User: What surface of the target does this minibinder cover?

The target is a DUF1579 domain-containing protein from Mesorhizobium: MAMAPAFAENGASASAVERMSTPGHEADELARRVGKWSVVNTIWPTPGAQPIVMTGLVAERTMIGPFMQEVMRPAPGSKIPDFQRIAYLSYDRVEGRWKYVSMDTRFPAGIMPAWSFGGEEDGKISLLFEPLGFVGFGPEVEGRFTASDFVISRDGDNHEVAEQHFLQANGSGKKWLAVRYDYTRQP

The starting binder, 68 residues long, is: MTLKEQFEAAIDENFENGGSREELLDRLYELVNERAEEAGDSDEFTDADYDAALLEAWRAAMDFEPPR

In silico complex, binder last:
């Protein structure tokens, strides 16, 4: 009877409560990314295609507690039709992984979650999207669900790149770089 | 062998070999794409089957507990 209380994980529970209730260094690293960013969005609809380049986008990043929110849209006065891409990124200290979600008014497929398998490595956060259907990315993905990754890489304090590779649905098992975001911090 | 049986075998092999979640995911996606290629334009593996299999692969990898 005394063995159960003596060997209980109560000390580990206190540590777990601290992890669950206290932001870690990952939230501090996200806070360093807060601010306003100029964005160039490059899209390759199919492997080897001529890219479509969309300039004049702005991403505004803020912290909501330990979570980073990003809202991306065309700058005021842009000829690009208005849209919003809203994303949240946070580190789940209980599971030991990054969790991400995005929503984009151009793609009404819904909320798009992605998880990492682990922490940040070499300035990169490597996320894996739950497979979902897309339209407008040519025969490699159209009409089927596609798998994709999403790798966010810092390049100093004022530049960042996020890249998304799509898995070809034709049985090849190969991926191609389908989407890239180049971020430059605004003064 | 059904795709489900192939998934189960791949999960077991990955665990036995000390493989990562990422390695498992890559293998499961490969199995799904191989099945789609083998079916070609037949109705033995439809677009709906492909979509479901891709989701199952992602879920299996996210749930995989690598060996210590």
């Amino acid at each position: 009877m005394a063995m159960a209380p003596a060997f209980a994980e109560n000390g580990a529970s206190a540590s777990a409560v601290e992890r669950m209730s206290t932001p870690g260094h990952e939230a501090d690293e996200l806070a360093r990314r807060v601010g306003k960013w100029s964005v160039v969005n490059t899209i390759w609809p199919t492997p080897g295609a001529q890219p479509i380049v969309m300039t004049g986008l702005v991403a505004e990043r803020t912290m909501i507690g330990p979570f980073m929110q990003e809202v991306m849209r065309p700058a005021p006065g842009s000829k690009i039709p208005d849209f919003q891409r809203i994303a949240y990124l946070s580190y789940d200290r209980v599971e030991g992984r990054w969790k991400y979600v995005s929503m984009d008014t151009r793609f009404p497929a819904g909320i798009m979650p992605a998880w990492s398998f682990g922490g940040e490595e070499d300035g990169k956060i490597s996320l894996l999207f739950e497979p979902l259907g897309f339209v407008g990315f040519g025969p490699e993905v159209e009409g089927r669900f596609t798998a994709s990754d999403f790798v966010i890489s810092r390049d100093g304090d004022n530049h960042e790149v996020a890249e998304q590779h799509f898995l070809q649905a034709n049985g090849s098992g190969k991926k191609w770089l389908a989407v890239r975001y180049d971020y430059t911090r605004q003064p | 062998m059904t795709l489900k049986e192939q998934f189960e075998a791949a999960i077991d092999e990955n665990f036995e070999n000390g493989g990562s979640r990422e390695e498992l995911l890559d293998r499961l996606y490969e199995l799904v794409n191989e099945r789609a290629e083998e079916a070609g334009d037949s109705d033995e593996f439809t677009d709906a089957d492909y979509d479901a299999a891709l989701l199952e692969a992602w879920r299996a990898a996210m749930d995989f507990e690598p060996p210590r």

Expert: Its second and third helices cover strands bearing the target's Trp115, Leu128, Arg144 and Phe145, and loops bearing Phe117, Pro131 and Gly171. All structures and binding effects here are predicted, not measured. Each candidate carries mutations in the binder and is compared with the parent, the best design so far.

User: In the model, does tryptophan 58 to lysine tighten or loosen the complex?

Expert: It loosens the predicted complex greatly. In helix 3, Trp58 lies against target Phe129, Glu130 and Pro131 and hydrogen-bonds to the backbone of Leu128 and Phe129. The candidate has no reliable pose, probably because lysine cannot replace that broad ring.

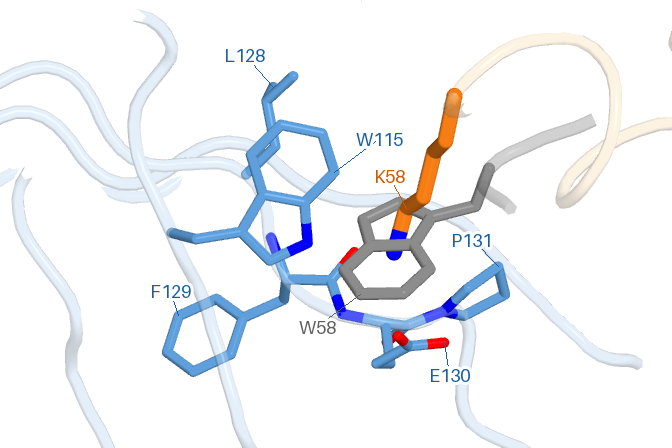
Tryptophan 58 to lysine near target Leu128, Phe129 and Pro131, with the old side chain gray, the new orange and target residues blue. Dashes in these pictures mark polar contacts in a single prediction; the text goes by what most predictions agree on, which may be fewer bonds.

User: Tighter or looser binding after arginine 21 to glutamate with leucine 25 to valine?

Expert: Looser, by prediction. Both helix 2 residues touch target Phe117, and Leu25 also reaches Leu128. Glutamate should relieve repulsion from target Arg97, but both replacements are shorter and may lose packing. The pose is uncertain, and neither mutation can be singled out.

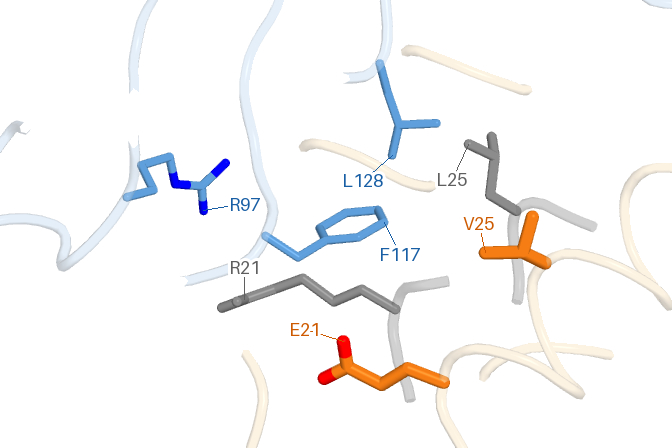
Arginine 21 to glutamate and leucine 25 to valine, overlaid on the parent's pose, near target Arg97, Phe117 and Leu128.

User: Does binding get worse or better with tyrosine 50 to phenylalanine?

Expert: Worse, the model suggests. Tyr50 in helix 3 rests on target Ala169. Only its hydroxyl is removed, yet no dependable pose emerges, which that contact does not explain.

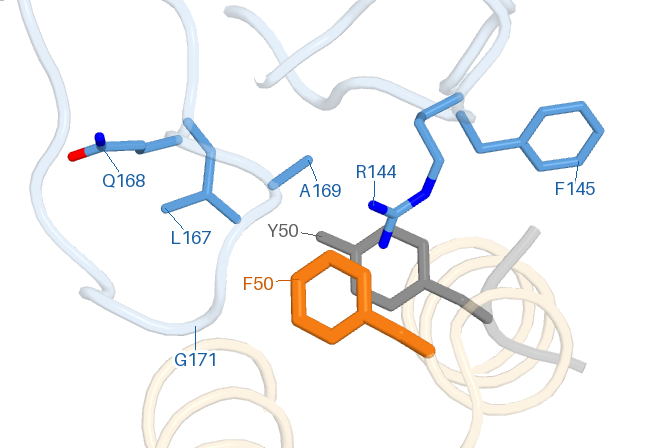
Tyrosine 50 to phenylalanine near target Arg144 and Ala169.

User: Can arginine 21 to glutamate with aspartate 51 to lysine out-bind the parent?

Expert: No, it is predicted to fall short, with no clear placement. Asp51 in helix 3 touches target Arg144 and hydrogen-bonds to the Phe145 backbone. Lysine could repel that arginine, though the accompanying Glu21 may also contribute.

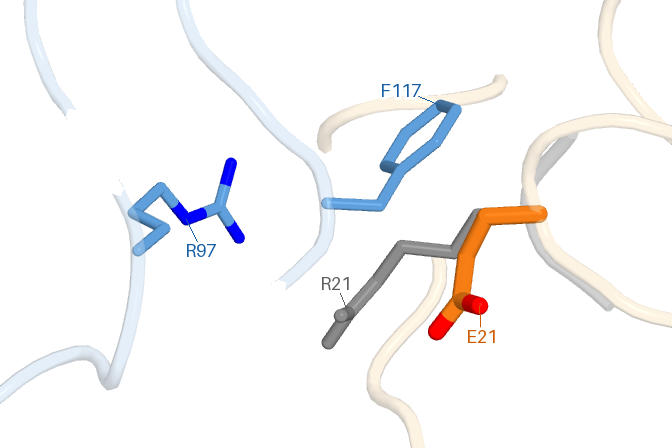
Arginine 21 to glutamate, overlaid on the parent's pose, near target Arg97 and Phe117.

User: Does glutamate 37 to glutamine reduce affinity?

Expert: No, predicted affinity seems steady. This helix 2 position goes from grazing target Gly171 to resting against it, and binder Arg21 gains a hydrogen bond to the target's Phe117 backbone. These apparently add little, and the parent stays.

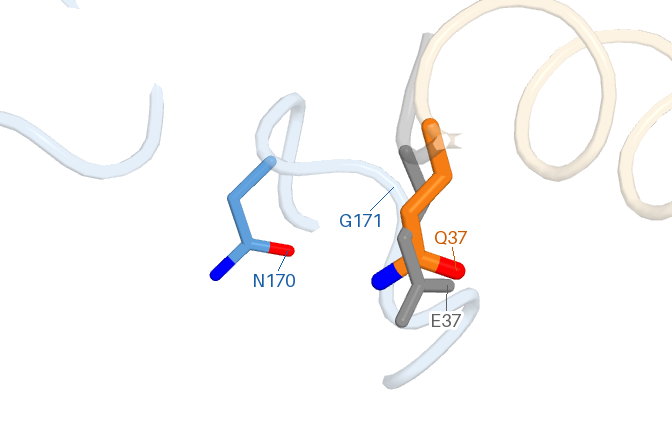
Glutamate 37 to glutamine near target Asn170 and Gly171.

User: Does aspartate 26 to histidine tighten or loosen the complex?

Expert: It loosens the modelled complex and leaves the pose in doubt. Asp26 in helix 2 only brushes target Lys175, but its negative charge may offer an attraction that histidine lacks.

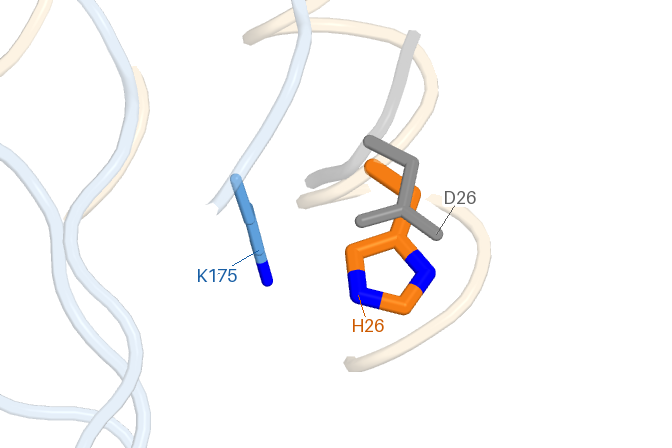
Aspartate 26 to histidine near target Lys175.

User: Tighter or looser after glutamate 22 to tyrosine with glutamate 37 to aspartate?

Expert: Looser, in the prediction. Glu22 in helix 2 lies against target Phe117, where tyrosine may be too bulky, while aspartate shortens the reach toward Gly171. Without a trustworthy pose, the cause remains open.

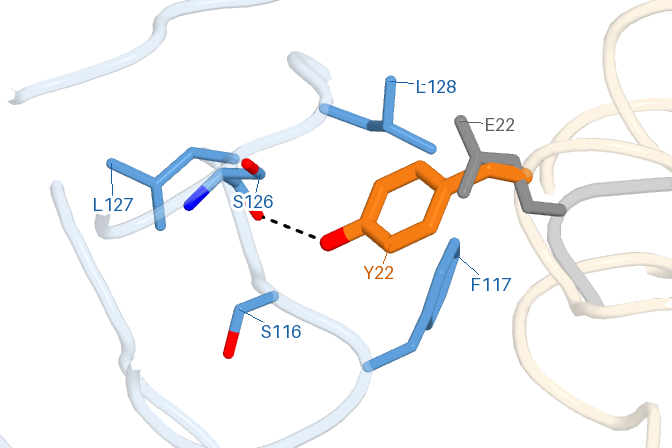
Glutamate 22 to tyrosine near target Phe117 and Leu128.

User: Is binding worse or better with asparagine 33 to glutamine plus glutamate 37 to glutamine?

Expert: Better, according to the model. In helix 2, Gln33 keeps asparagine's contact with target Gly171 and adds a hydrogen bond to its backbone, while Gln37 skims the same loop. Since Gln37 alone changes little, the longer amide at 33 probably helps, alone or in partnership. Both mutations enter the parent.

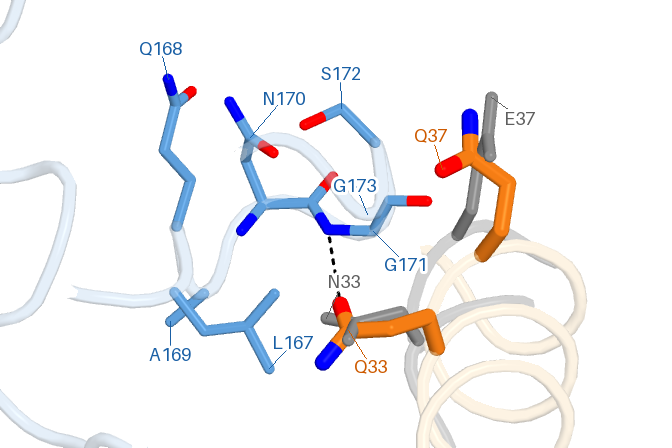
Asparagine 33 to glutamine and glutamate 37 to glutamine near target Asn170, Gly171 and Ser172.

User: Can methionine 62 to lysine out-bind the parent?

Expert: Yes, it is predicted to, and Lys62 is carried forward. This helix 3 position loses target Leu128 but keeps Trp115, Phe117 and a hydrogen bond from its own backbone to Arg97. Binder Trp58 now reaches Phe117 too. Lysine's charge may suit the aromatic rings, although that is an inference.

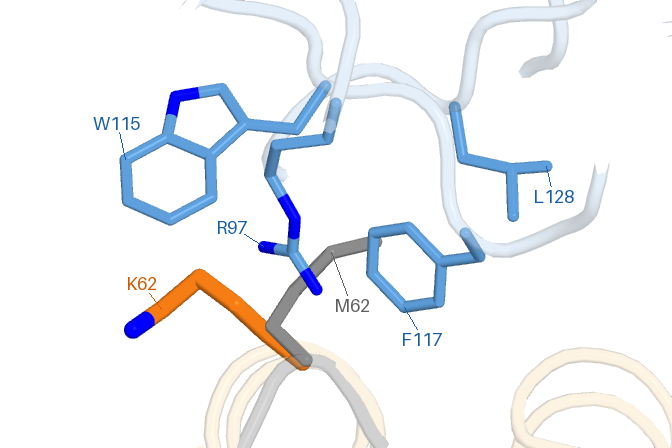
Methionine 62 to lysine near target Arg97, Trp115 and Phe117.

User: Does leucine 25 to tyrosine reduce affinity?

Expert: Yes, predicted affinity drops sharply. Tyrosine still touches target Phe117 and Leu128, but binder Arg21, Tyr29 and Gln33 lose contacts as helix 3 gains some. The larger ring may push helix 2 out of place.

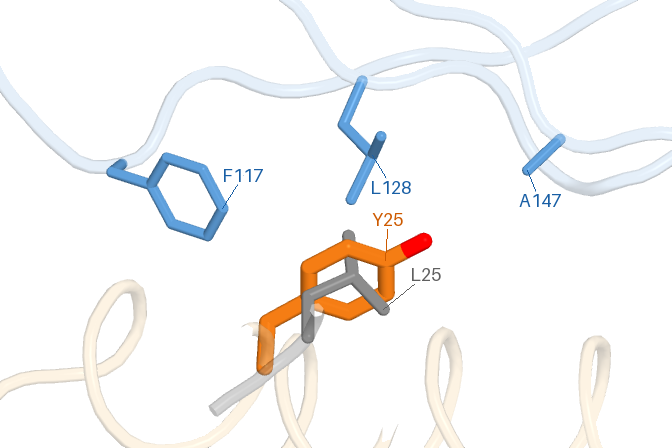
Leucine 25 to tyrosine near target Phe117, Leu128 and Ala147.

User: Does lysine 62 to glutamine tighten or loosen the complex?

Expert: It loosens the computed complex. Glutamine keeps target Trp115 and Phe117 but loses the backbone hydrogen bond to Arg97. Methionine also has that bond, so lysine's advantage over both may lie in its charge.

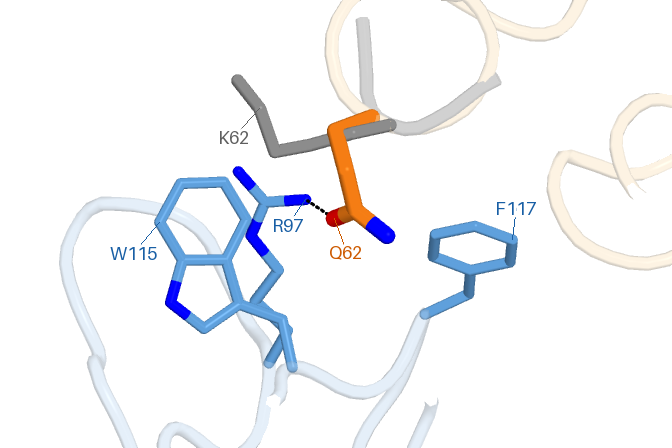
Lysine 62 to glutamine near target Arg97, Trp115 and Phe117.

User: Tighter or looser after tyrosine 50 to glutamate?

Expert: Much looser, by prediction. Glutamate forms a salt bridge with target Arg144 but gives up the ring's packing on Arg144 and Ala169, and binder Leu54 and Leu55 lose contacts too. As phenylalanine also fares worse, both ring and hydroxyl seem to matter.

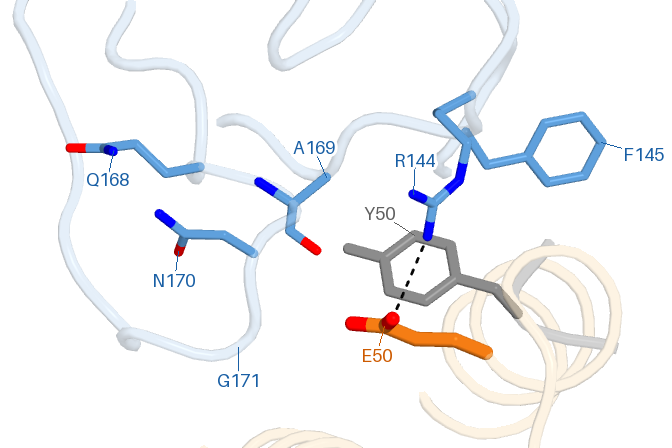
Tyrosine 50 to glutamate near target Arg144 and Ala169.

User: Does binding get worse or better with glutamate 22 to leucine?

Expert: Better, the model indicates, so Leu22 joins the parent. It still lies against target Phe117, and their backbones now share a hydrogen bond. Binder Asp51 gains a salt bridge with target Arg144, though contacts with Leu167 are lost. A medium-sized hydrophobic side chain plausibly suits Phe117 better than a charged one.

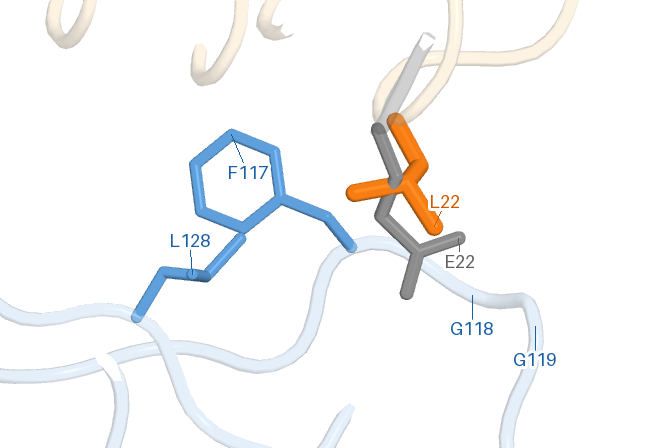
Glutamate 22 to leucine near target Phe117, Gly118 and Leu128.

User: Can tyrosine 29 to methionine with arginine 59 to histidine out-bind the parent?

Expert: No, it falls short in the model. In helix 2, Tyr29 rests on target Ala147, whereas methionine merely grazes Leu167. In helix 3, His59 turns arginine's salt bridge with target Glu130 into a hydrogen bond. Either loss could be responsible.

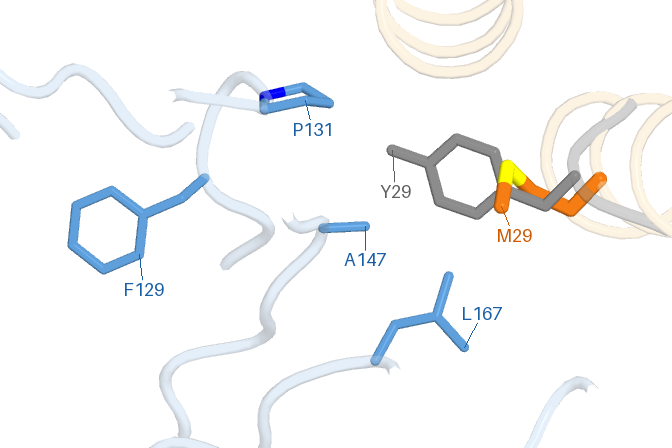
Tyrosine 29 to methionine near target Ala147 and Leu167.

User: Does leucine 25 to tyrosine with arginine 59 to histidine reduce affinity?

Expert: Yes, computed affinity falls steeply. Tyr25 keeps target Phe117 and Leu128, but binder Tyr29 again leaves Ala147, and His59 forgoes the Glu130 salt bridge. Tyr25 alone is very costly in an earlier parent, so it is the likelier cause.

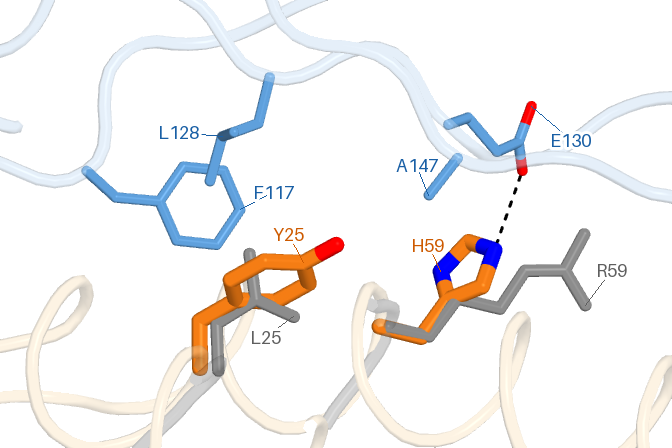
Leucine 25 to tyrosine and arginine 59 to histidine near target Phe117, Leu128 and Glu130.

User: Does leucine 55 to serine tighten or loosen the complex?

Expert: It loosens the predicted complex. Leu55 in helix 3 presses against target Glu130 and Phe145, while serine hardly reaches Pro131 and Phe145. Binder Asp51 also loses its salt bridge to Arg144. Serine is probably too small and polar for this patch.

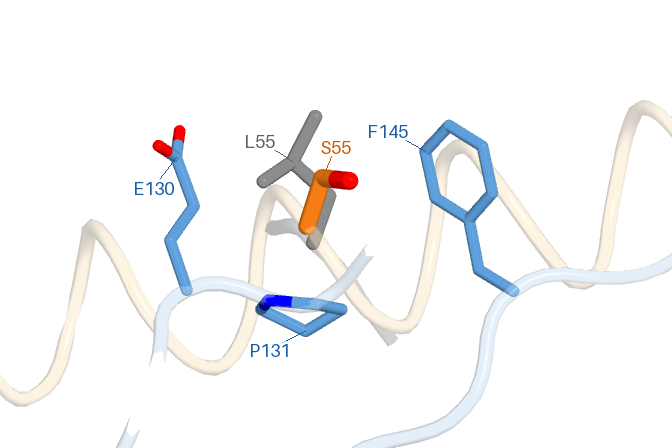
Leucine 55 to serine near target Glu130, Pro131 and Phe145.

User: Which design comes out best overall?

Expert: The one carrying Leu22, Gln33, Gln37 and Lys62. It has a confidently modelled interface and is predicted to bind far better than the start.

Its sequence is: MTLKEQFEAAIDENFENGGSRLELLDRLYELVQERAQEAGDSDEFTDADYDAALLEAWRAAKDFEPPR

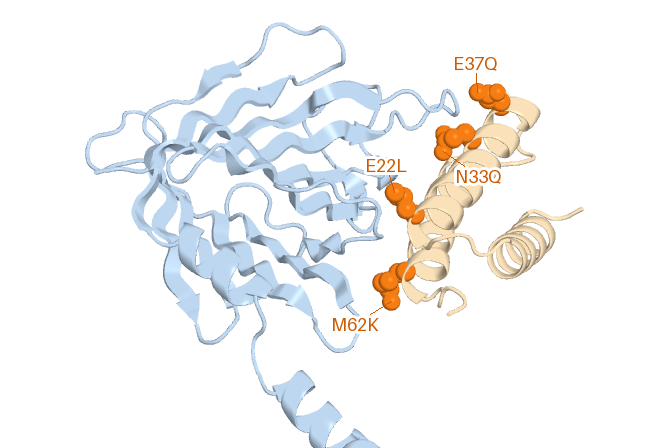
The final complex, with the target pale blue, the binder pale orange and side chains that differ from the start as orange spheres.

User: What does this target want from a binder?

Expert: The predictions favor a hydrophobic center: binder Trp58 against target residues 128 to 131, Leu22 and Leu25 on Phe117, and Leu54 and Leu55 on Phe145. Around it, they favor Tyr50 on target Ala169, Lys62 beside Trp115 and Phe117, and glutamines at 33 and 37 along the Gly171 loop. Binder Asp47 and Asp51 pair with target Arg144, and Arg59 with Glu130, though no single mutation isolates those pairs.

They disfavor a bulky ring at binder position 25, a small polar residue at 55, histidine in place of Asp26, and trading Trp58 or Tyr50 for a charged side chain, even where a salt bridge results.